Biochemist: The target is the acid stress chaperone HdeB from Hyphomicrobiales: MTRRFTAVTTLLAPTLVAAALGFASPATAEKIDLSTTTCKQFLTSSKDDITITLAWLDAYYKDEDAPPVIDSDKLAANAVKLAEYCAANPTIGLITAADKLFD

The starting design is a 67-residue minibinder: SSAEDVEFAERAVQFYEDFRNDIKATMAKKAAEGGSEEEMEKLEQYMREHDESFARVLPLLDLMLNQ

This is the structural model for those sequences.
């Protein structure tokens, strides 16, 4: 699965390297579907993705009438709770873990 | 696989190290700005809670790597 730019077919036309760069998709922002994210995937994702996910979860579990405030101390405390639960339960879905901890 | 378990353990440790470093950086910033004793004590509490959580997680990671 570790071909460089590869489809196998790209080896057949080495003269197209410049065209392949022009043909290569620019980085397309992918959606993060948290309903299919496991705790293992969460903990092994990039620091940026972990941070975005934690912020989203904080907003998702707020009361409907909560003011739009990000409390960094609460976010930090919740990050530790989620990380500990996920390290103990790596195959559990992330939303299942968040429901248990923050619902 | 064993390689996947090692990567998971390394990433979990990295999470805790990054988190601890963020707390330390915040404490240093608050001290430089003249932050209140109450704010500093709260950050020290988060450091203790972090250290306690990490201590609980480390044996789980060791078990995973030594199966």
């Amino acid at each position: 699965m570790t071909r460089r730019f590869t489809a196998v077919t790209t080896l057949l036309a080495p003269t197209l390297v410049a065209a392949a760069l022009g043909f290569a998709s620019p980085a397309t922002a992918e959606k993060i579907d948290l309903s299919t994210t496991t705790c293992k995937q969460f903990l092994t994702s990039s620091k940026d993705d972990i941070t975005i996910t934690l912020a989203w979860l904080d907003a998702y579990y707020k009361d409907e009438d909560a003011p739009p405030v990000i409390d960094s101390d609460k976010l930090a405390a919740n990050a530790v709770k989620l990380a500990e639960y996920c390290a103990a339960n790596p195959t559990i879905g992330l939303i299942t873990a968040a429901d248990k901890l923050f619902d | 696989s064993s390689a996947e378990d090692v990567e998971f353990a390394e990433r979990a440790v990295q999470f805790y190290e990054d988190f601890r470093n963020d707390i330390k950086a915040t404490m240093a910033k608050k001290a430089a700005e003249g932050g209140s004793e109450e704010e500093m004590e709260k950050l020290e509490q988060y450091m203790r809670e972090h250290d306690e959580s990490f201590a609980r997680v480390l044996p789980l990671l060791d078990l995973m790597l030594n199966q």

Where does it sit?

Structural biologist: Its two helices lie against a mostly helical site. The target offers a nonpolar patch, including Leu43, Ile50, Val80 and several alanines, bordered by the charged Lys40, Lys47, Asp73 and Glu84. All structures and effects of substitutions here are computed, not measured.

Biochemist: Each step is compared with the parent, the best design so far. The first changes binder Asp18 to Pro and Tyr46 to Ile, which touch target Lys47 and Asp73 respectively. Is predicted binding better, worse or the same?

Structural biologist: Worse, with no reliable pose. Proline probably disrupts the first helix, though the two substitutions cannot be judged separately.

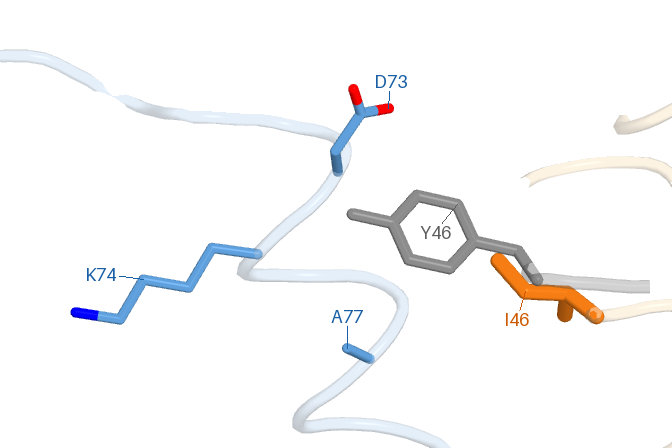
Tyr46 to Ile on the parent's pose, with the old side chain gray, the new one orange, and target Asp73, Lys74 and Ala77 blue. Throughout, dashed lines are the polar contacts of just the one model drawn; only those that persist from model to model count as bonds in the text.

Biochemist: Binder Phe8 rests against target Lys40, Leu43, Thr44 and Pro90. Does Phe8 to Arg give better predicted affinity?

Structural biologist: No, poorer, and the binder's placement is uncertain. Arginine likely sacrifices the ring's nonpolar packing while bringing positive charge near target Lys40.

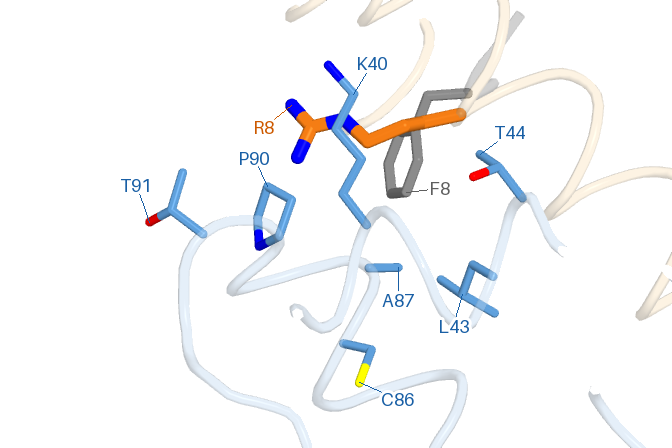
Phe8 to Arg on the parent's pose, near target Lys40, Leu43, Thr44 and Pro90.

Biochemist: Next come binder Asn21 to Glu and Thr26 to Met, at first-helix positions with no consistent target contact. Is modelled binding an improvement or a regression?

Structural biologist: An improvement, so both carry forward. Met26 reaches target Ser72, Glu21 makes no steady contact, and binder Asp18 eases off target Lys47. Extra packing or a more stable helix may help, but neither substitution can take the credit alone.

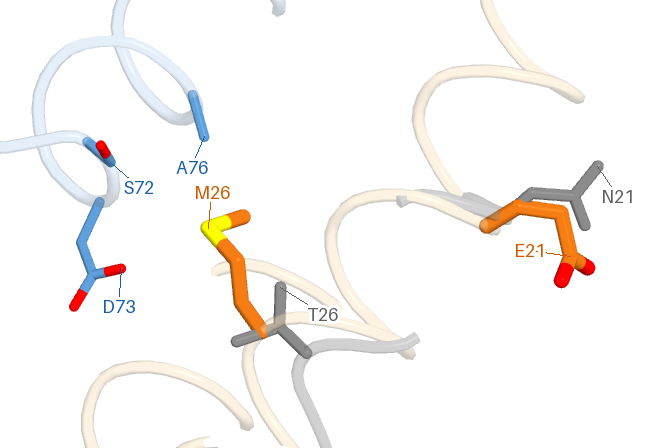
Thr26 to Met and Asn21 to Glu, with target Ser72, Asp73 and Ala76.

Biochemist: Binder Glu4 forms a salt bridge with target Lys40. Would Glu4 to Leu be expected to raise or lower binding?

Structural biologist: Lower it, most likely. No dependable pose emerges, but leucine cannot pair with lysine's charge, which suggests the bridge matters.

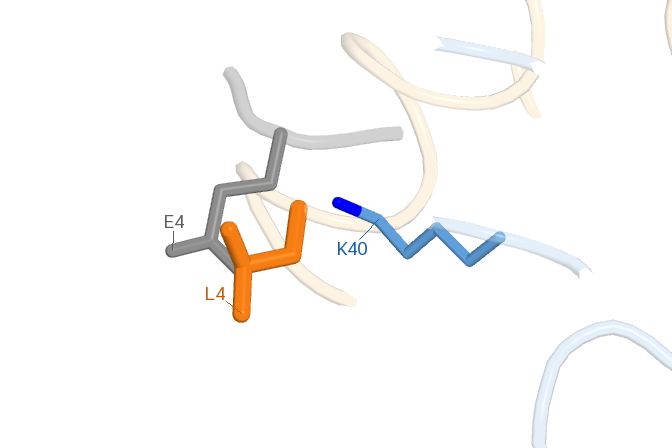
Glu4 to Leu, beside target Lys40.

Biochemist: On the second helix, binder Arg56 makes a salt bridge with target Glu84. Would the design bind better or worse after Arg56 to Gln?

Structural biologist: Far worse, in the prediction, and the pose is unresolved. Glutamine can hydrogen-bond, but it lacks the positive charge that probably holds this part of the interface.

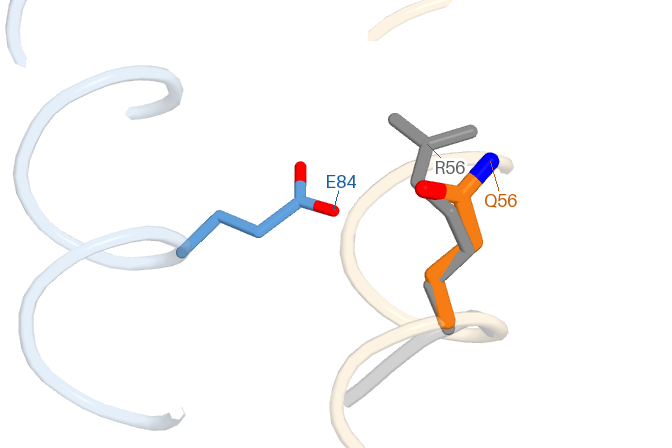
Arg56 to Gln on the parent's pose, with target Glu84.

Biochemist: Binder Asp22 to Glu and Arg56 to Lys preserve the charges that pair with target Lys47 and Glu84, respectively. Is that variant predicted to be better, worse or the same?

Structural biologist: Far worse, with no trustworthy placement. Charge alone seems insufficient, since salt bridges also depend on reach and geometry. Either substitution, or both, could be responsible.

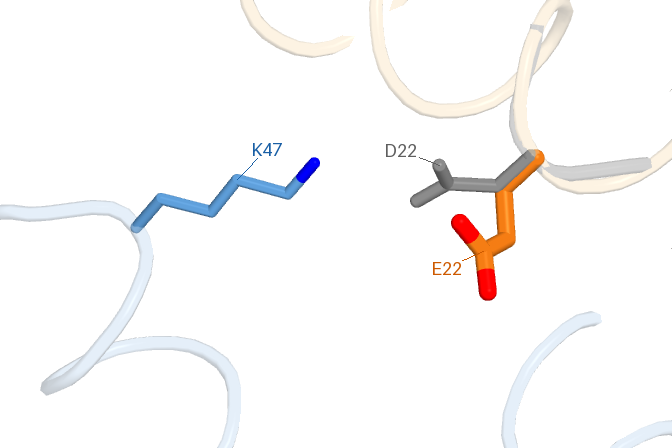
Asp22 to Glu on the parent's pose, with target Lys47.

Biochemist: Binder Ser53 hydrogen-bonds to target Glu84. Does Ser53 to Asn improve computed affinity?

Structural biologist: No, it is much poorer, and the new contacts cannot be read with confidence. The larger amide may not fit where the small hydroxyl does.

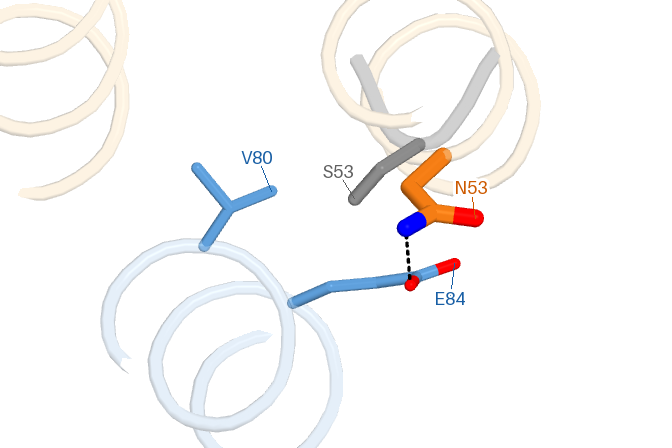
Ser53 to Asn, near target Val80 and Glu84.

Biochemist: Binder Asp22 to Gln changes the salt-bridge partner of target Lys47. Is that a predicted improvement or a regression?

Structural biologist: A large regression, without a settled pose. This time the position is isolated, and it appears to need aspartate's charge, its short reach, or both.

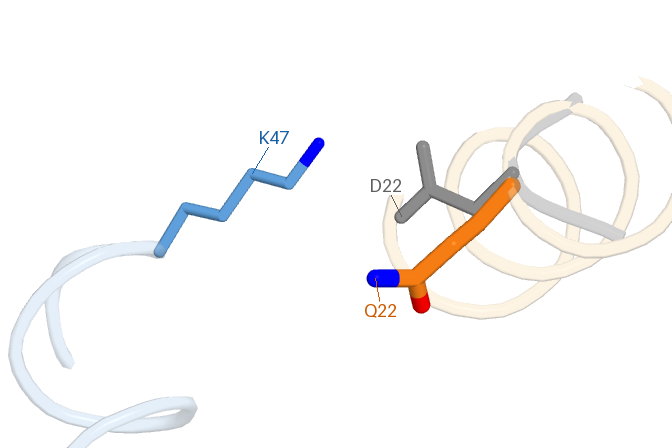
Asp22 to Gln on the parent's pose, with target Lys47.

Biochemist: In the parent, binder Tyr46 lies against target Asp73 and Ala77. Should Tyr46 to His raise or lower binding?

Structural biologist: It is predicted to raise it greatly, and this becomes the parent. His46 hydrogen-bonds to target Asp73 and packs against both Asp73 and Ala76. The smaller ring may fit more comfortably, and the hydrogen bond may contribute.

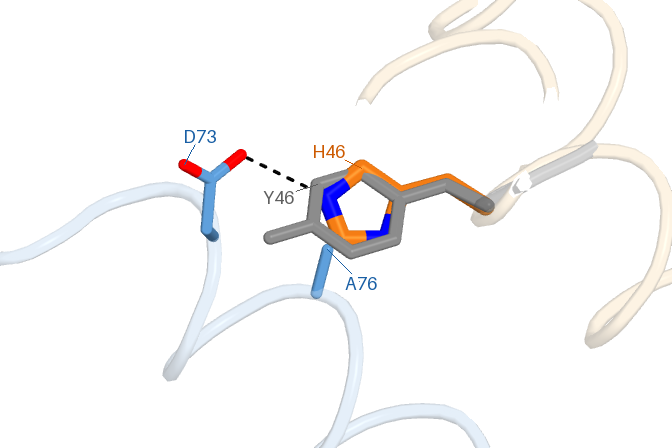
Tyr46 to His, with the old binder laid onto the new pose beside target Asp73 and Ala76.

Biochemist: Binder Phe8 now touches target Lys40, Leu43, Ala87 and Pro90. Would binding be better or worse after Phe8 to Asp?

Structural biologist: Much worse, as modelled, with no clear docking arrangement. Both charges fare poorly here, so this patch probably needs a substantial nonpolar side chain.

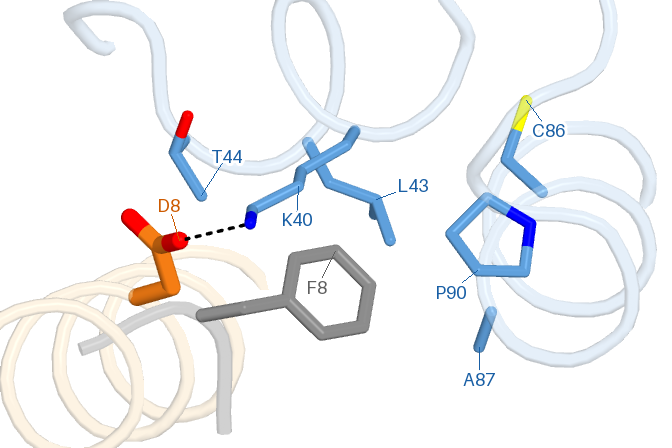
Phe8 to Asp, among target Lys40, Leu43, Ala87 and Pro90.

Biochemist: Binder Phe19 covers target Ala76, Ala79 and Val80. Is Phe19 to Leu better, worse or the same for predicted binding?

Structural biologist: Better, and it is kept. Leu19 covers the same residues, while binder Phe15 gains target Phe42, and binder Tyr16 meets target Ala83 and hydrogen-bonds to the Glu84 backbone. Binder His46 loses its hydrogen bond to Asp73 and its contact with Ala76, and binder Arg56 loses its packing against Glu84. The smaller leucine may let the first helix settle closer.

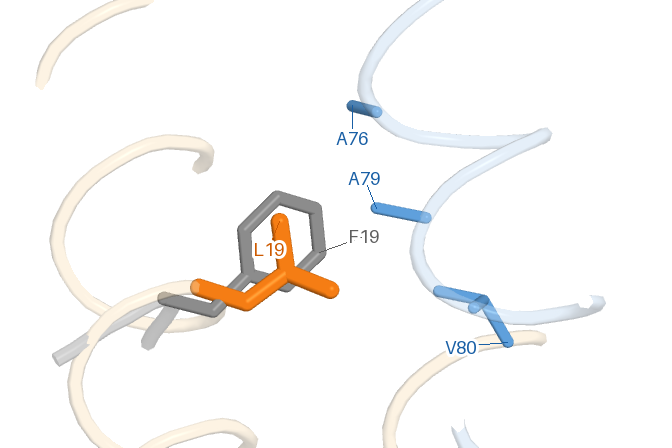
Phe19 to Leu, against target Ala76, Ala79 and Val80.

Biochemist: The binder's own Leu43 leans on target Asp73. Does Leu43 to Asn give better expected affinity?

Structural biologist: No, about equal, so the parent stays. Asn43 only grazes Asp73, while binder Lys30 gains a salt bridge to that residue. The changes may offset each other.

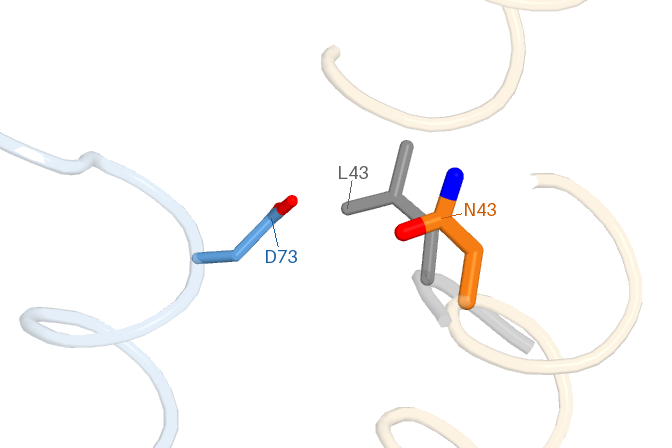
Binder Leu43 to Asn, beside target Asp73.

Biochemist: Binder His46 still touches target Asp73. Is His46 to Leu an improvement or a regression in modelled binding?

Structural biologist: An improvement, giving a new parent. Leu46 sits against target Ala76 and Ala77, while binder Met26 leaves target Ser72 and binder Leu43 leaves Asp73. Leucine plausibly suits the alanines' methyl groups, so a polar partner for Asp73 seems unnecessary here.

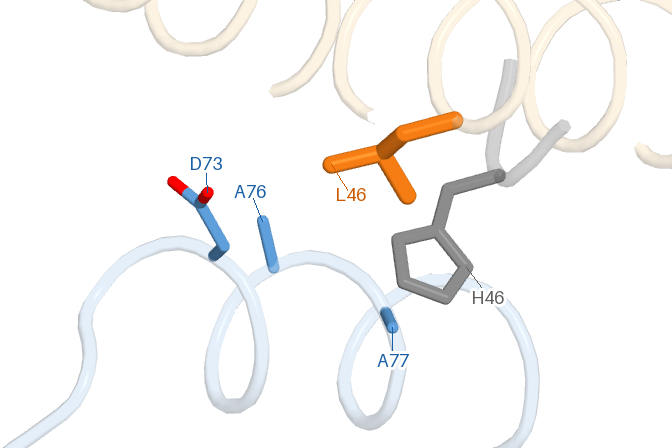
His46 to Leu, with target Asp73, Ala76 and Ala77.

Biochemist: Binder Tyr16 touches target Ala83 and hydrogen-bonds to the Glu84 backbone, and binder Ser53 also bonds to Glu84. Would Tyr16 to Phe with Ser53 to Ala raise or lower binding?

Structural biologist: Neither; predicted binding is about unchanged, and the parent stands. Both hydrogen bonds go, as does binder Phe15's contact with target Ala79, but Phe16 still meets Ala83 and Ala53 rests against Glu84. Given the asparagine result, small size may matter more than the hydroxyl at position 53.

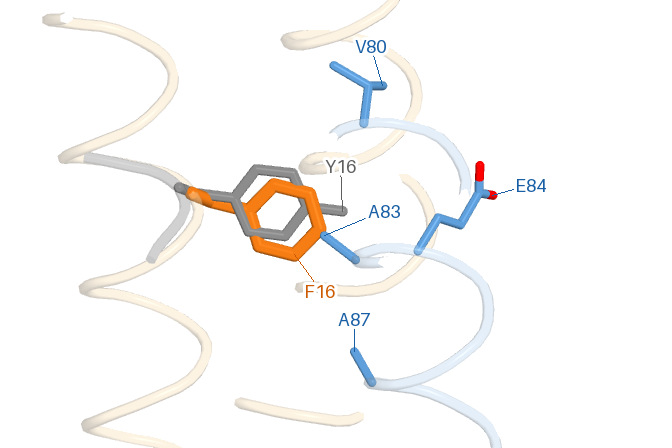
Tyr16 to Phe, near target Val80, Ala83, Glu84 and Ala87.

Biochemist: Binder Glu10 has no lasting contact with the target. Is Glu10 to Trp predicted to be better, worse or the same?

Structural biologist: About the same, and it is not kept. Tryptophan finds no steady partner either, so its large surface presumably adds nothing to the interface.

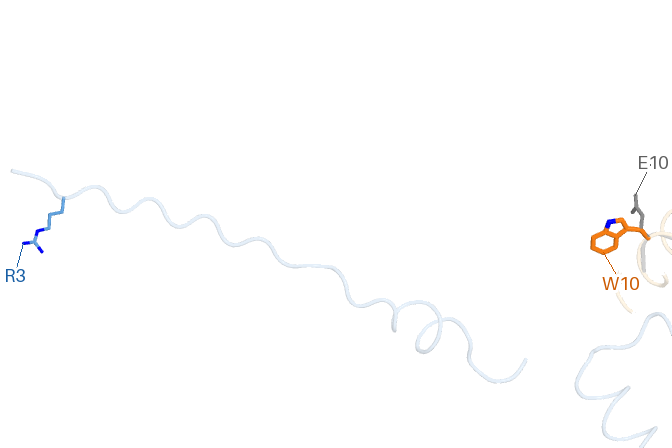
Glu10 to Trp, with target Arg3.

Biochemist: Binder Ala12 also lacks a regular partner. Does Ala12 to Thr improve computed affinity?

Structural biologist: No, it is about equal, so alanine stays. Thr12 brushes target Leu43 and Ala87. Binder Arg11 gains a hydrogen bond to the target Ser45 backbone and binder Arg56 packs against Glu84, but binder Phe8 loses Ala87. This looks like an even exchange.

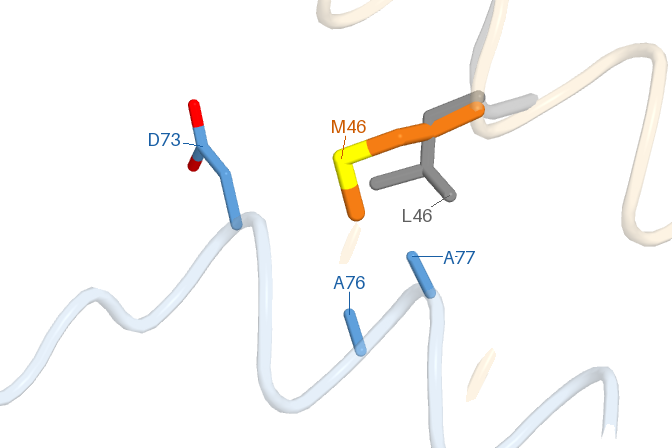
Ala12 to Thr, near target Leu43 and Ala87.

Biochemist: Binder Leu46 contacts target Ala76 and Ala77, and binder Arg56 pairs with Glu84. Is Leu46 to Met with Arg56 to Pro an improvement or a regression?

Structural biologist: A large predicted regression, with no reliable pose. Proline removes the charge and probably distorts the second helix, so this says little about methionine alone.

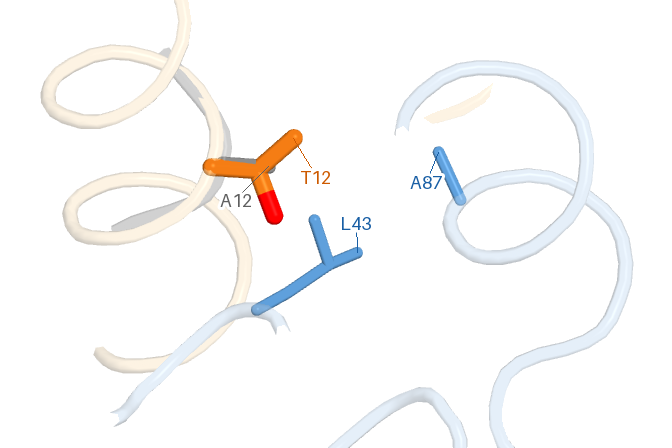
Leu46 to Met on the parent's pose, with target Asp73, Ala76 and Ala77.

Biochemist: Binder Asp18 skims target Lys47, and binder Met26 now lies against target Asp73 and Ala76. Would binding be better or worse after Asp18 to Thr and Met26 to Gly?

Structural biologist: Neither, it is expected to be similar, and the parent is retained. Gly26 has no steady contact, but Thr18 packs against Lys47 and binder Leu43 returns to Asp73. These gains may compensate, or methionine's contacts may matter little.

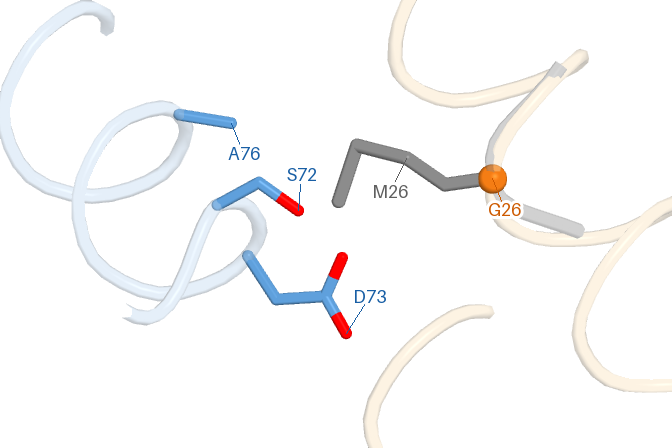
Met26 to Gly, with target Ser72, Asp73 and Ala76.

Biochemist: Which design ranks best overall?

Structural biologist: The one carrying Phe19 to Leu, Asn21 to Glu, Thr26 to Met and Tyr46 to Leu. Its interface is confidently modelled, and it is predicted to bind far better than the start: SSAEDVEFAERAVQFYEDLREDIKAMMAKKAAEGGSEEEMEKLEQLMREHDESFARVLPLLDLMLNQ

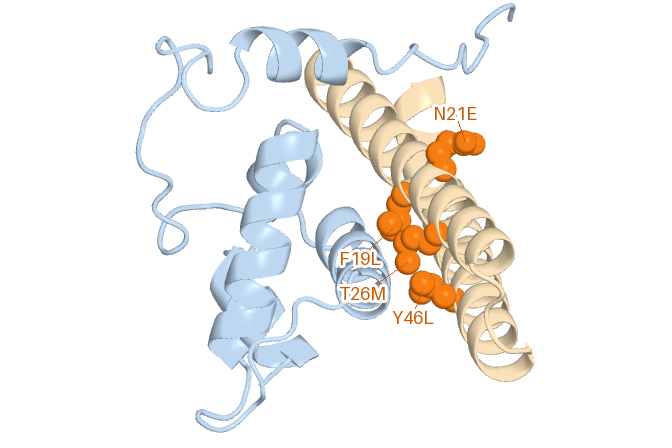
The final complex, with the target pale blue, the binder pale orange, and side chains that differ from the start as orange spheres.

Biochemist: So what does this target want from a binder?

Structural biologist: The predictions favor a nonpolar core. Binder Phe8 covers target Leu43 and Pro90, and binder Phe15, never varied, packs nearby. Over the target's alanine-rich stretch from Ala76 to Val80, leucine is preferred to the aromatic rings tried at binder positions 19 and 46.

Around that core they favor well-matched charges: binder Glu4 for target Lys40, Asp22 for Lys47, and Arg56 for Glu84, with a small residue at binder position 53. They argue against charging position 8, neutralizing the salt bridges, assuming that like charges are interchangeable and, probably, putting proline in either helix.